Researcher: The target is bacterial Immunity protein 22: MASNKQCFLVNIWIGIADENFGNYIDQDRYGDECAFCQDIGQRYDVDTFSVYVAENLVDLDDLIVEIPFSESYEDVLIGKCNEIGLTKANAYISILNEKLEIADKTKDFSGLRFIGTFYYYLPDEWSKNGVI

The starting nanobody is: QVQLQESGGGLVQAGGSLRLSCAASERISNINAMGWYRQAPGKEREFVATISKHGAKLYADSVKGRFTISRDNAKNTVYLQMNSLKPEDTAVYYCAALIRYSGVVNDYWGQGTQVTVSS

Here is the predicted structure of the unmutated complex.
């Protein structure tokens, strides 16, 4: 029997952050009135939340490698982005290990699109499997 | 070819604290993720904590609330503050780094540091 491995979830948004993006995600300043928090139906855990905004548009490949543990899911993520015509972006949001109840997954998230929920594995799983 | 150097391990009584350090030979601001794993005798290596390049932190359930991972980019070092230690925390603790070189992702490991928690 294989070991009892934990599978972790990551929720991912990618796109072109608009000029209000910083305020949109600012849970510390706005608390319960944080617009991103309202759009995802909950406050986010600051430990498992990650965000990155580049100064300029970059190719999707260059952005995705910045997302936590993207080596586990980058091929699937790239495929989903291509399906919706998303080839360049400057920003991502990721939230690890939360099952989110997002009311409208197709809305605009201050310039970002919700791409989906993916699975990732920790680095030691790769060492055990002899990859990379 | 990054090199990782752990320090801070040792013998401590249950309820005590230790702080592990992991110094990297390259700028950690360019390292995709760094973290800590541990292996007790006769057991598989298990995840303890990790911190990503852009600040996401994860903890194993068994250590959440007791251990804190942090990074200091200026010192090129990742820390694991271990409080309220239990005998079950006895293990060799390994620092690990996930680094993308020229598009290829590799994992790198330190030599490990022994933590022994006596009752």
């Amino acid at each position: 029997m294989a070991s009892n491995k934990q599978c972790f979830l990551v929720n991912i948004w990618i796109g072109i952050a608009d000029e209000n993006f910083g305020n949109y995600i600012d849970q510390d300043r706005y608390g319960d009135e944080c617009a991103f928090c309202q759009d995802i139906g909950q406050r986010y855990d600051v430990d498992t939340f990650s965000v990155y905004v580049a100064e300029n548009l970059v190719d999707l490949d260059d952005l995705i490698v910045e997302i936590p543990f993207s080596e586990s899911y980058e091929d699937v993520l790239i495929g989903k982005c291509n399906e919706i015509g998303l080839t360049k972006a400057n920003a991502y949001i990721s939230i690890l290990n939360e099952k989110l109840e997002i009311a409208d997954k197709t809305k605009d998230f201050s310039g970002l699109r919700f791409i989906g929920t993916f699975y990732y594995y920790l680095p030691d799983e790769w060492s055990k499997n002899g990859v990379i | 070819q990054v090199q990782l150097q752990e320090s801070g391990g040792g013998l401590v009584q249950a309820g005590g604290s230790l702080r592990l350090s992991c110094a990297a030979s390259e700028r950690i601001s360019n390292i995709n993720a760094m973290g800590w794993y541990r292996q007790a005798p006769g057991k598989e290596r298990e995840f303890v904590a990790t911190i990503s390049k852009h600040g996401a932190k994860l903890y194993a359930d068994s250590v959440k609330g007791r251990f804190t991972i942090s990074r200091d980019n200026a010192k090129n070092t990742v820390y694991l503050q271990m409080n309220s230690l239990k005998p079950e925390d006895t293990a060799v603790y390994y620092c690990a780094a996930l680094i993308r070189y020229s598009g290829v992702v590799n994992d790198y490991w330190g030599q490990g540091t022994q933590v022994t928690v006596s009752s």

Modeller: All structures and binding changes here are computed predictions, not experimental observations.

Researcher: With each chain numbered sequentially, consider R100N in the binder's CDR3. The arginine rests against target V65 and forms a salt bridge with E74. Does the replacement raise, lower, or preserve binding?

Modeller: It lowers predicted binding sharply. No reliable pose emerges, but a short, neutral asparagine presumably cannot replace that charge pairing.

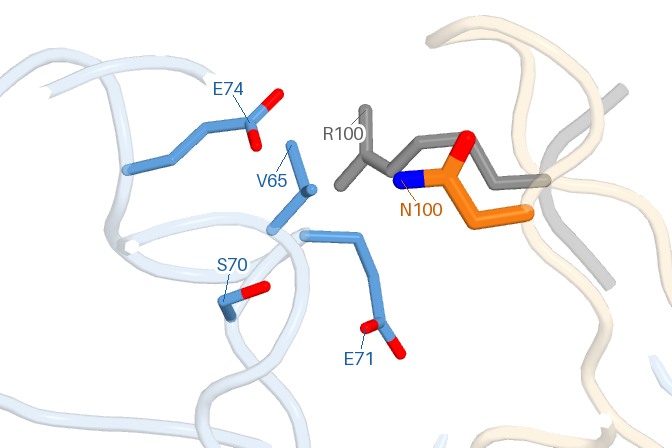
R100N near target V65 and E74, with the old side chain gray, the new one orange and target residues blue. In every panel, a dashed line is a polar contact in that particular model; the text counts only contacts that most of the models share.

Researcher: Is the effect of R100D, replacing the same arginine, positive, negative, or null?

Modeller: Negative for predicted affinity. The geometry is uncertain, though aspartate would forfeit the salt bridge and might repel target E74.

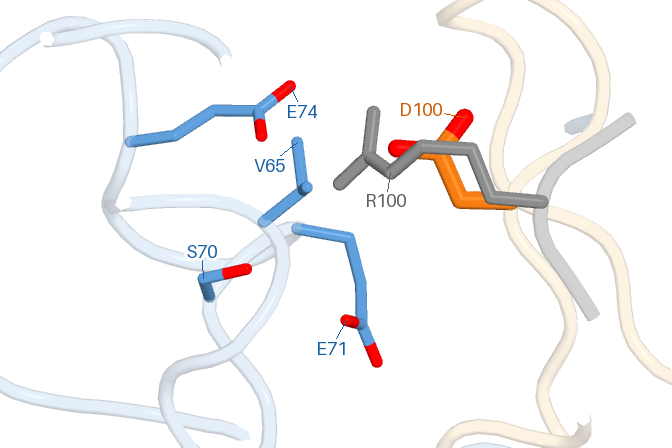
R100D laid onto the baseline pose, near target V65, E71 and E74.

Researcher: In CDR2, L58 nestles against target F69, L96 and Y120. Estimate whether L58Y improves, impairs, or maintains binding.

Modeller: It is predicted to impair it severely. There is no dependable pose, but tyrosine may be too bulky for this hydrophobic patch.

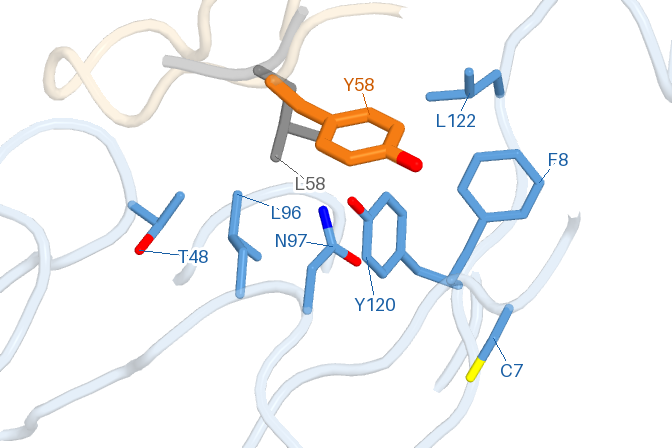
L58Y near target L96, Y120 and L122.

Researcher: T50 in CDR2 touches target F69, while V105 in CDR3 touches target E71 and W126. Tell me plainly whether T50E with V105I helps or harms binding.

Modeller: It harms predicted binding greatly and leaves the pose unresolved. A charge beside target F69 could be costly, as could isoleucine's extra bulk, but their effects cannot be separated.

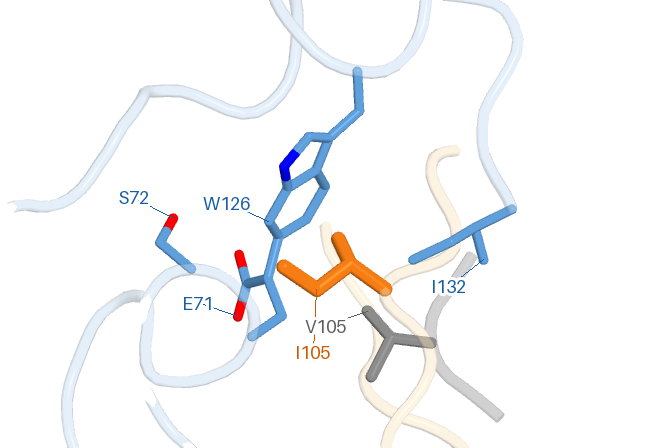
V105I laid onto the baseline pose, near target E71 and W126.

Researcher: H54 in CDR2 lies against target Y52 and E66, hydrogen-bonding to the latter. If the H54Y variant were built, would it beat the baseline?

Modeller: Probably not; it is predicted to fall short. Its placement is unclear, though the larger ring may fit poorly there.

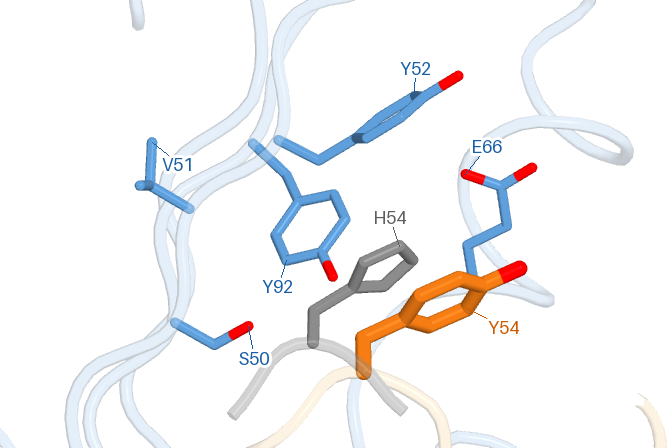
H54Y near target Y52, E66 and Y92.

Researcher: Can H54S, which removes that ring altogether, out-bind the baseline?

Modeller: Yes, in the prediction, and it becomes the new baseline. Serine hydrogen-bonds to target S50 and touches P68. Binder S52 also gains contact with target F69, and binder A56 with target P68. A small side chain with its own hydrogen bond may let this loop settle closer.

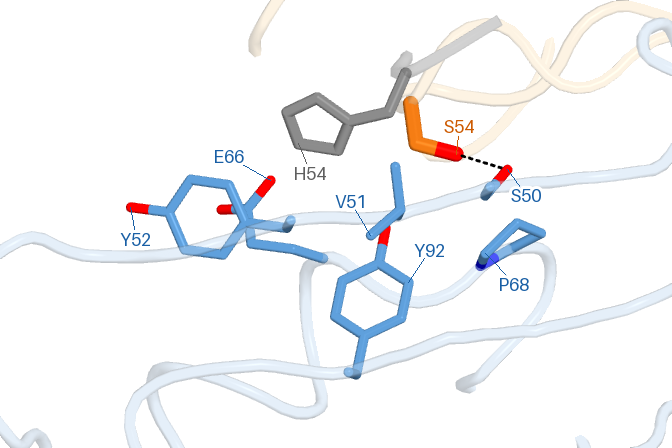
H54S near target S50, E66 and P68.

Researcher: Consider A33D with K53R. A33 in CDR1 touches target F69, and K53 in CDR2 forms a salt bridge with target E66. Does the pair raise, lower, or preserve binding?

Modeller: It roughly preserves predicted binding, so the baseline stays. Both contacts persist, but the aspartate sits near the like charge of target E71. Binder N32 gains hydrogen bonds to target S70 and the I67 backbone, and binder A96 meets target P123, while binder S52 loses target F69. Gains and costs may cancel.

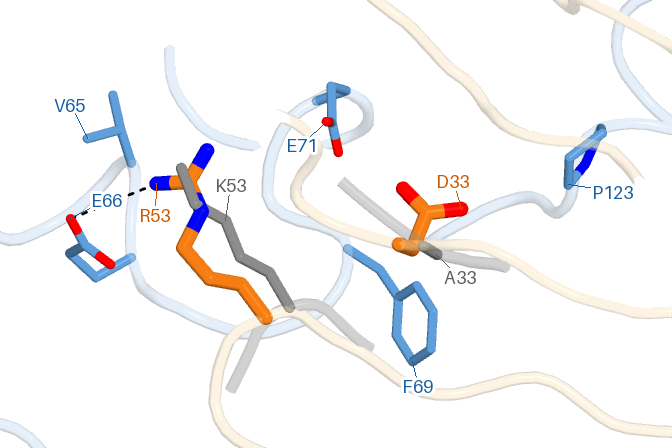
A33D and K53R near target E66, F69 and E71.

Researcher: K53Y replaces that same lysine, and K57Y replaces a CDR2 lysine that leans on target D47 and shares a backbone hydrogen bond with it. Is their joint effect positive, negative, or null?

Modeller: Strongly negative for computed affinity, with no trustworthy pose. Removing positive charges beside an acidic surface is a plausible cause, though neither replacement can be singled out.

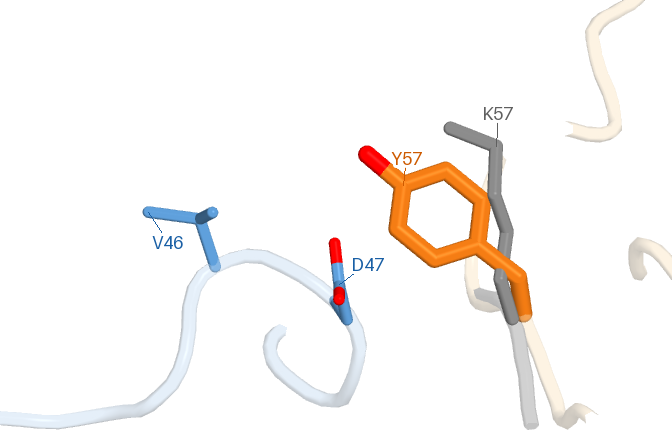
K57Y near target V46 and D47.

Researcher: L58I alters the leucine against target F69, L96 and Y120, and S102G alters a CDR3 serine with no lasting target contact. Do you expect them to improve, impair, or maintain binding?

Modeller: They are predicted to improve it, and both join the baseline. Isoleucine keeps target L96 and Y120 but loses F69, and glycine finds no stable partner. These contacts do not explain the gain.

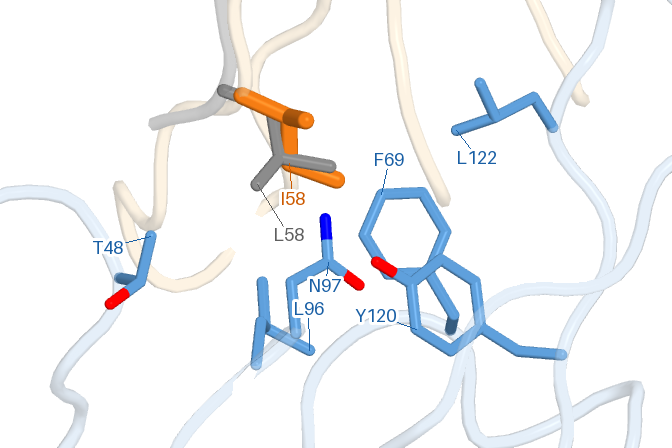
L58I near target F69, L96 and Y120.

Researcher: N32 in CDR1 now touches and hydrogen-bonds to target E71, while binder K53 only grazes target E66. Does N32H with K53R help or harm?

Modeller: It harms modelled binding badly. Histidine keeps the contacts with target E71 and arginine forms a salt bridge with target E66, so the contacts offer no explanation. K53R appeared in a neutral pair earlier, which casts suspicion on N32H, but the baseline was different.

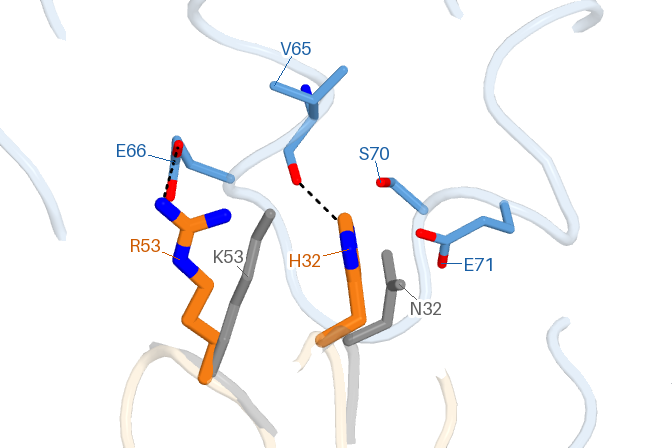
N32H and K53R near target E66 and E71.

Researcher: Binder S54 hydrogen-bonds to target S50 and touches P68, while G103 in CDR3 has no consistent target contact. Would a variant with S54H and G103R beat the baseline?

Modeller: Most likely, yes, by a wide predicted margin, and both are carried forward. R103 forms salt bridges with target E74 and D75. H54 lies against target Y52, E66 and Y92, hydrogen-bonding to E66.

The pose also shifts. Binder R100 adds a hydrogen bond to target S70 and contact with E71, binder N32 trades target E71 for a hydrogen bond to the V65 backbone, and binder A33 leaves target F69. Since serine beat histidine earlier, the new salt bridges are a plausible driver, but histidine may suit the shifted pose, and neither effect is isolated.

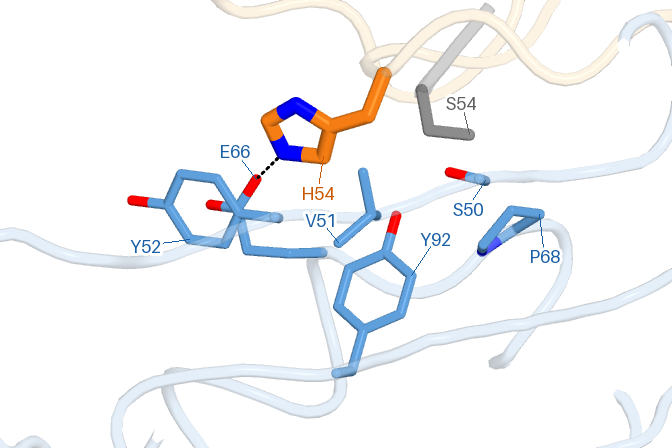
S54H near target Y52, E66 and Y92.

Researcher: Binder K57 holds target D47, and binder R103 pairs with target E74 and D75. Can K57S with R103K out-bind the baseline?

Modeller: No, its predicted binding falls short. Serine keeps the backbone bond and adds a hydrogen bond to the backbone of target D47, but loses the packing. K103 pairs only with target D75. Arginine's broad, charged head may span both acids better, though losing the charge at 57 could also matter.

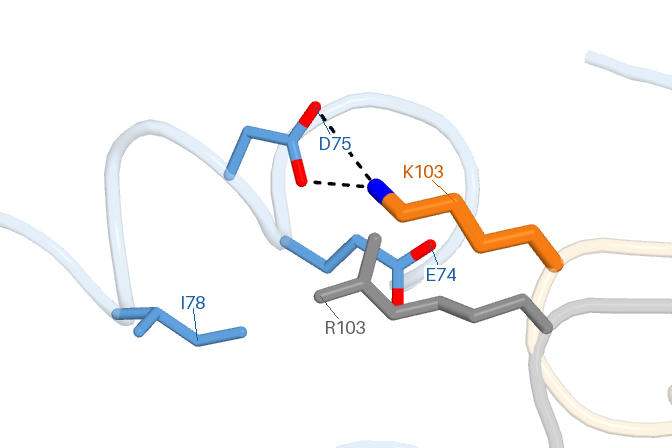
R103K near target E74, D75 and I78.

Researcher: Consider H54R with V105N. The histidine contacts target Y52, E66 and Y92, and the valine touches target E71. Does binding rise, fall, or hold?

Modeller: It falls steeply in the prediction. Arginine keeps target Y52 and forms a salt bridge with E66 but loses Y92, while asparagine still touches target E71. Binder N32 loses its bond to target V65, and binder R100 its contact with target E71. Either replacement may disturb the fit more than a new salt bridge can repay.

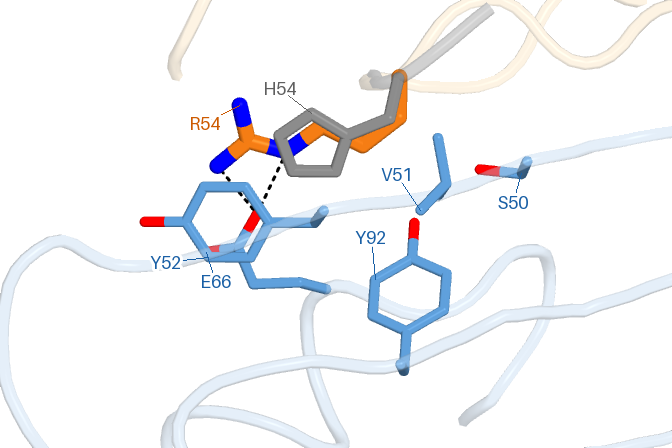
H54R near target Y52, E66 and Y92.

Researcher: H54A trims that same histidine, and I28T changes a CDR1 residue with no persistent target contact. Is their effect positive, negative, or null?

Modeller: Heavily negative for predicted affinity. Alanine touches only target P68, and threonine remains unengaged. Binder N32 returns from target V65 to E71, and binder A33 and S52 regain target F69. Binder K53 loses its packing against target E66, and binder R100 its bond to target S70. This partly reverses the earlier shift, suggesting that histidine supports that arrangement, although I28T may contribute.

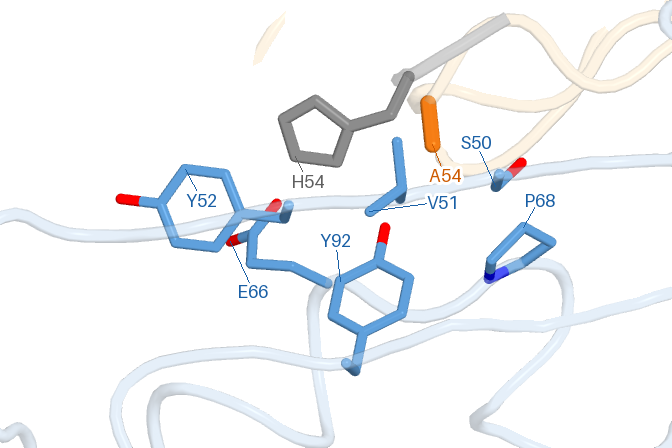
H54A near target Y52, E66 and P68.

Researcher: A56 in CDR2 brushes target D47 through S50, P68 and L96, next to binder K57 on target D47. Plainly, does A56K with K57N help or harm?

Modeller: It does great harm to predicted binding. No clear pose results, but lysine may crowd the space around 56, and asparagine may lose the packing at 57.

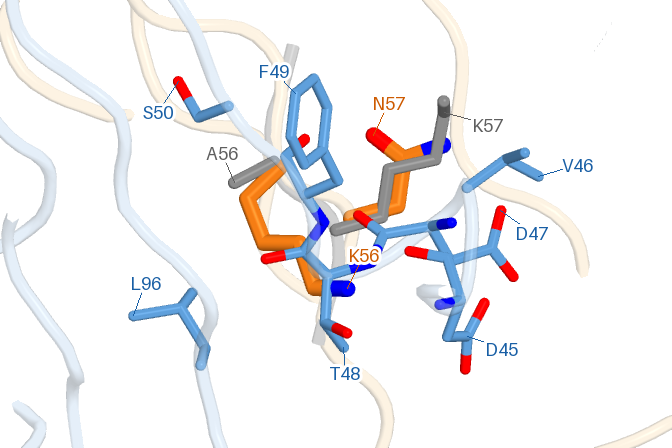
A56K and K57N laid onto the baseline pose, near target D47, S50 and L96.

Researcher: At those same positions, would A56F with K57E beat the baseline?

Modeller: Probably not; it is expected to fall far short. The pose is again uncertain. Phenylalanine may not fit where alanine does, and glutamate may repel target D47.

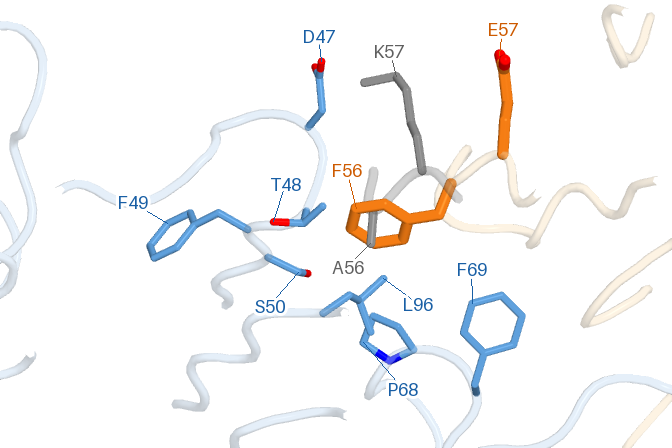
A56F and K57E near target D47, P68 and L96.

Researcher: Which design ranks best overall?

Modeller: The one carrying L58I, S102G and G103R, with histidine back at 54. It is predicted to bind far better than the start, and its interface is modelled with confidence.

Its sequence is: QVQLQESGGGLVQAGGSLRLSCAASERISNINAMGWYRQAPGKEREFVATISKHGAKIYADSVKGRFTISRDNAKNTVYLQMNSLKPEDTAVYYCAALIRYGRVVNDYWGQGTQVTVSS

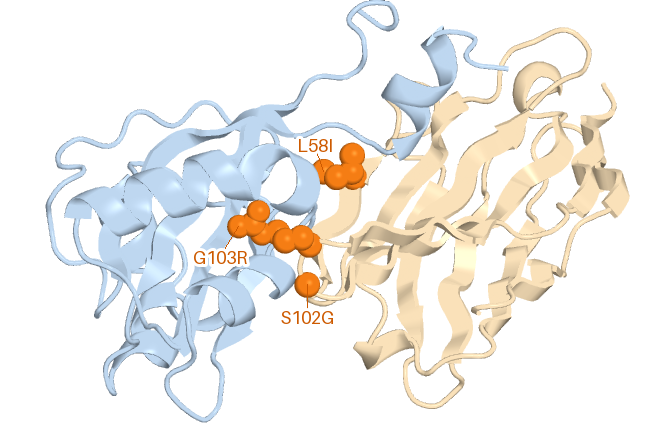
The whole final complex, with the target pale blue, the binder pale orange and side chains that differ from the start as orange spheres.

Researcher: What does this target want from a binder?

Modeller: The predictions favor positive side chains facing its acidic helical surface: binder K53 at target E66, binder R100 at target E74, and binder R103 across target E74 and D75. The evidence is most direct for R100.

They also favor a close CDR2 fit. That means an aliphatic residue at binder 58 against target L96, a small one at binder 56, and binder K57 along target D47. At binder 54, serine wins in the starting context, while the best design sets histidine against target Y52, E66 and Y92. Around these, binder N32 bonds to the target V65 backbone, and binder Y37, F47, T50, S52 and V105 meet target D124, L122, F69, P68 and E71, respectively.

The predictions argue against asparagine or aspartate at binder 100 and tyrosine at 54 or 58. More tentatively, because the replacements came in pairs, they disfavor acids at 50 or 57, bulk at 56 and histidine at 32.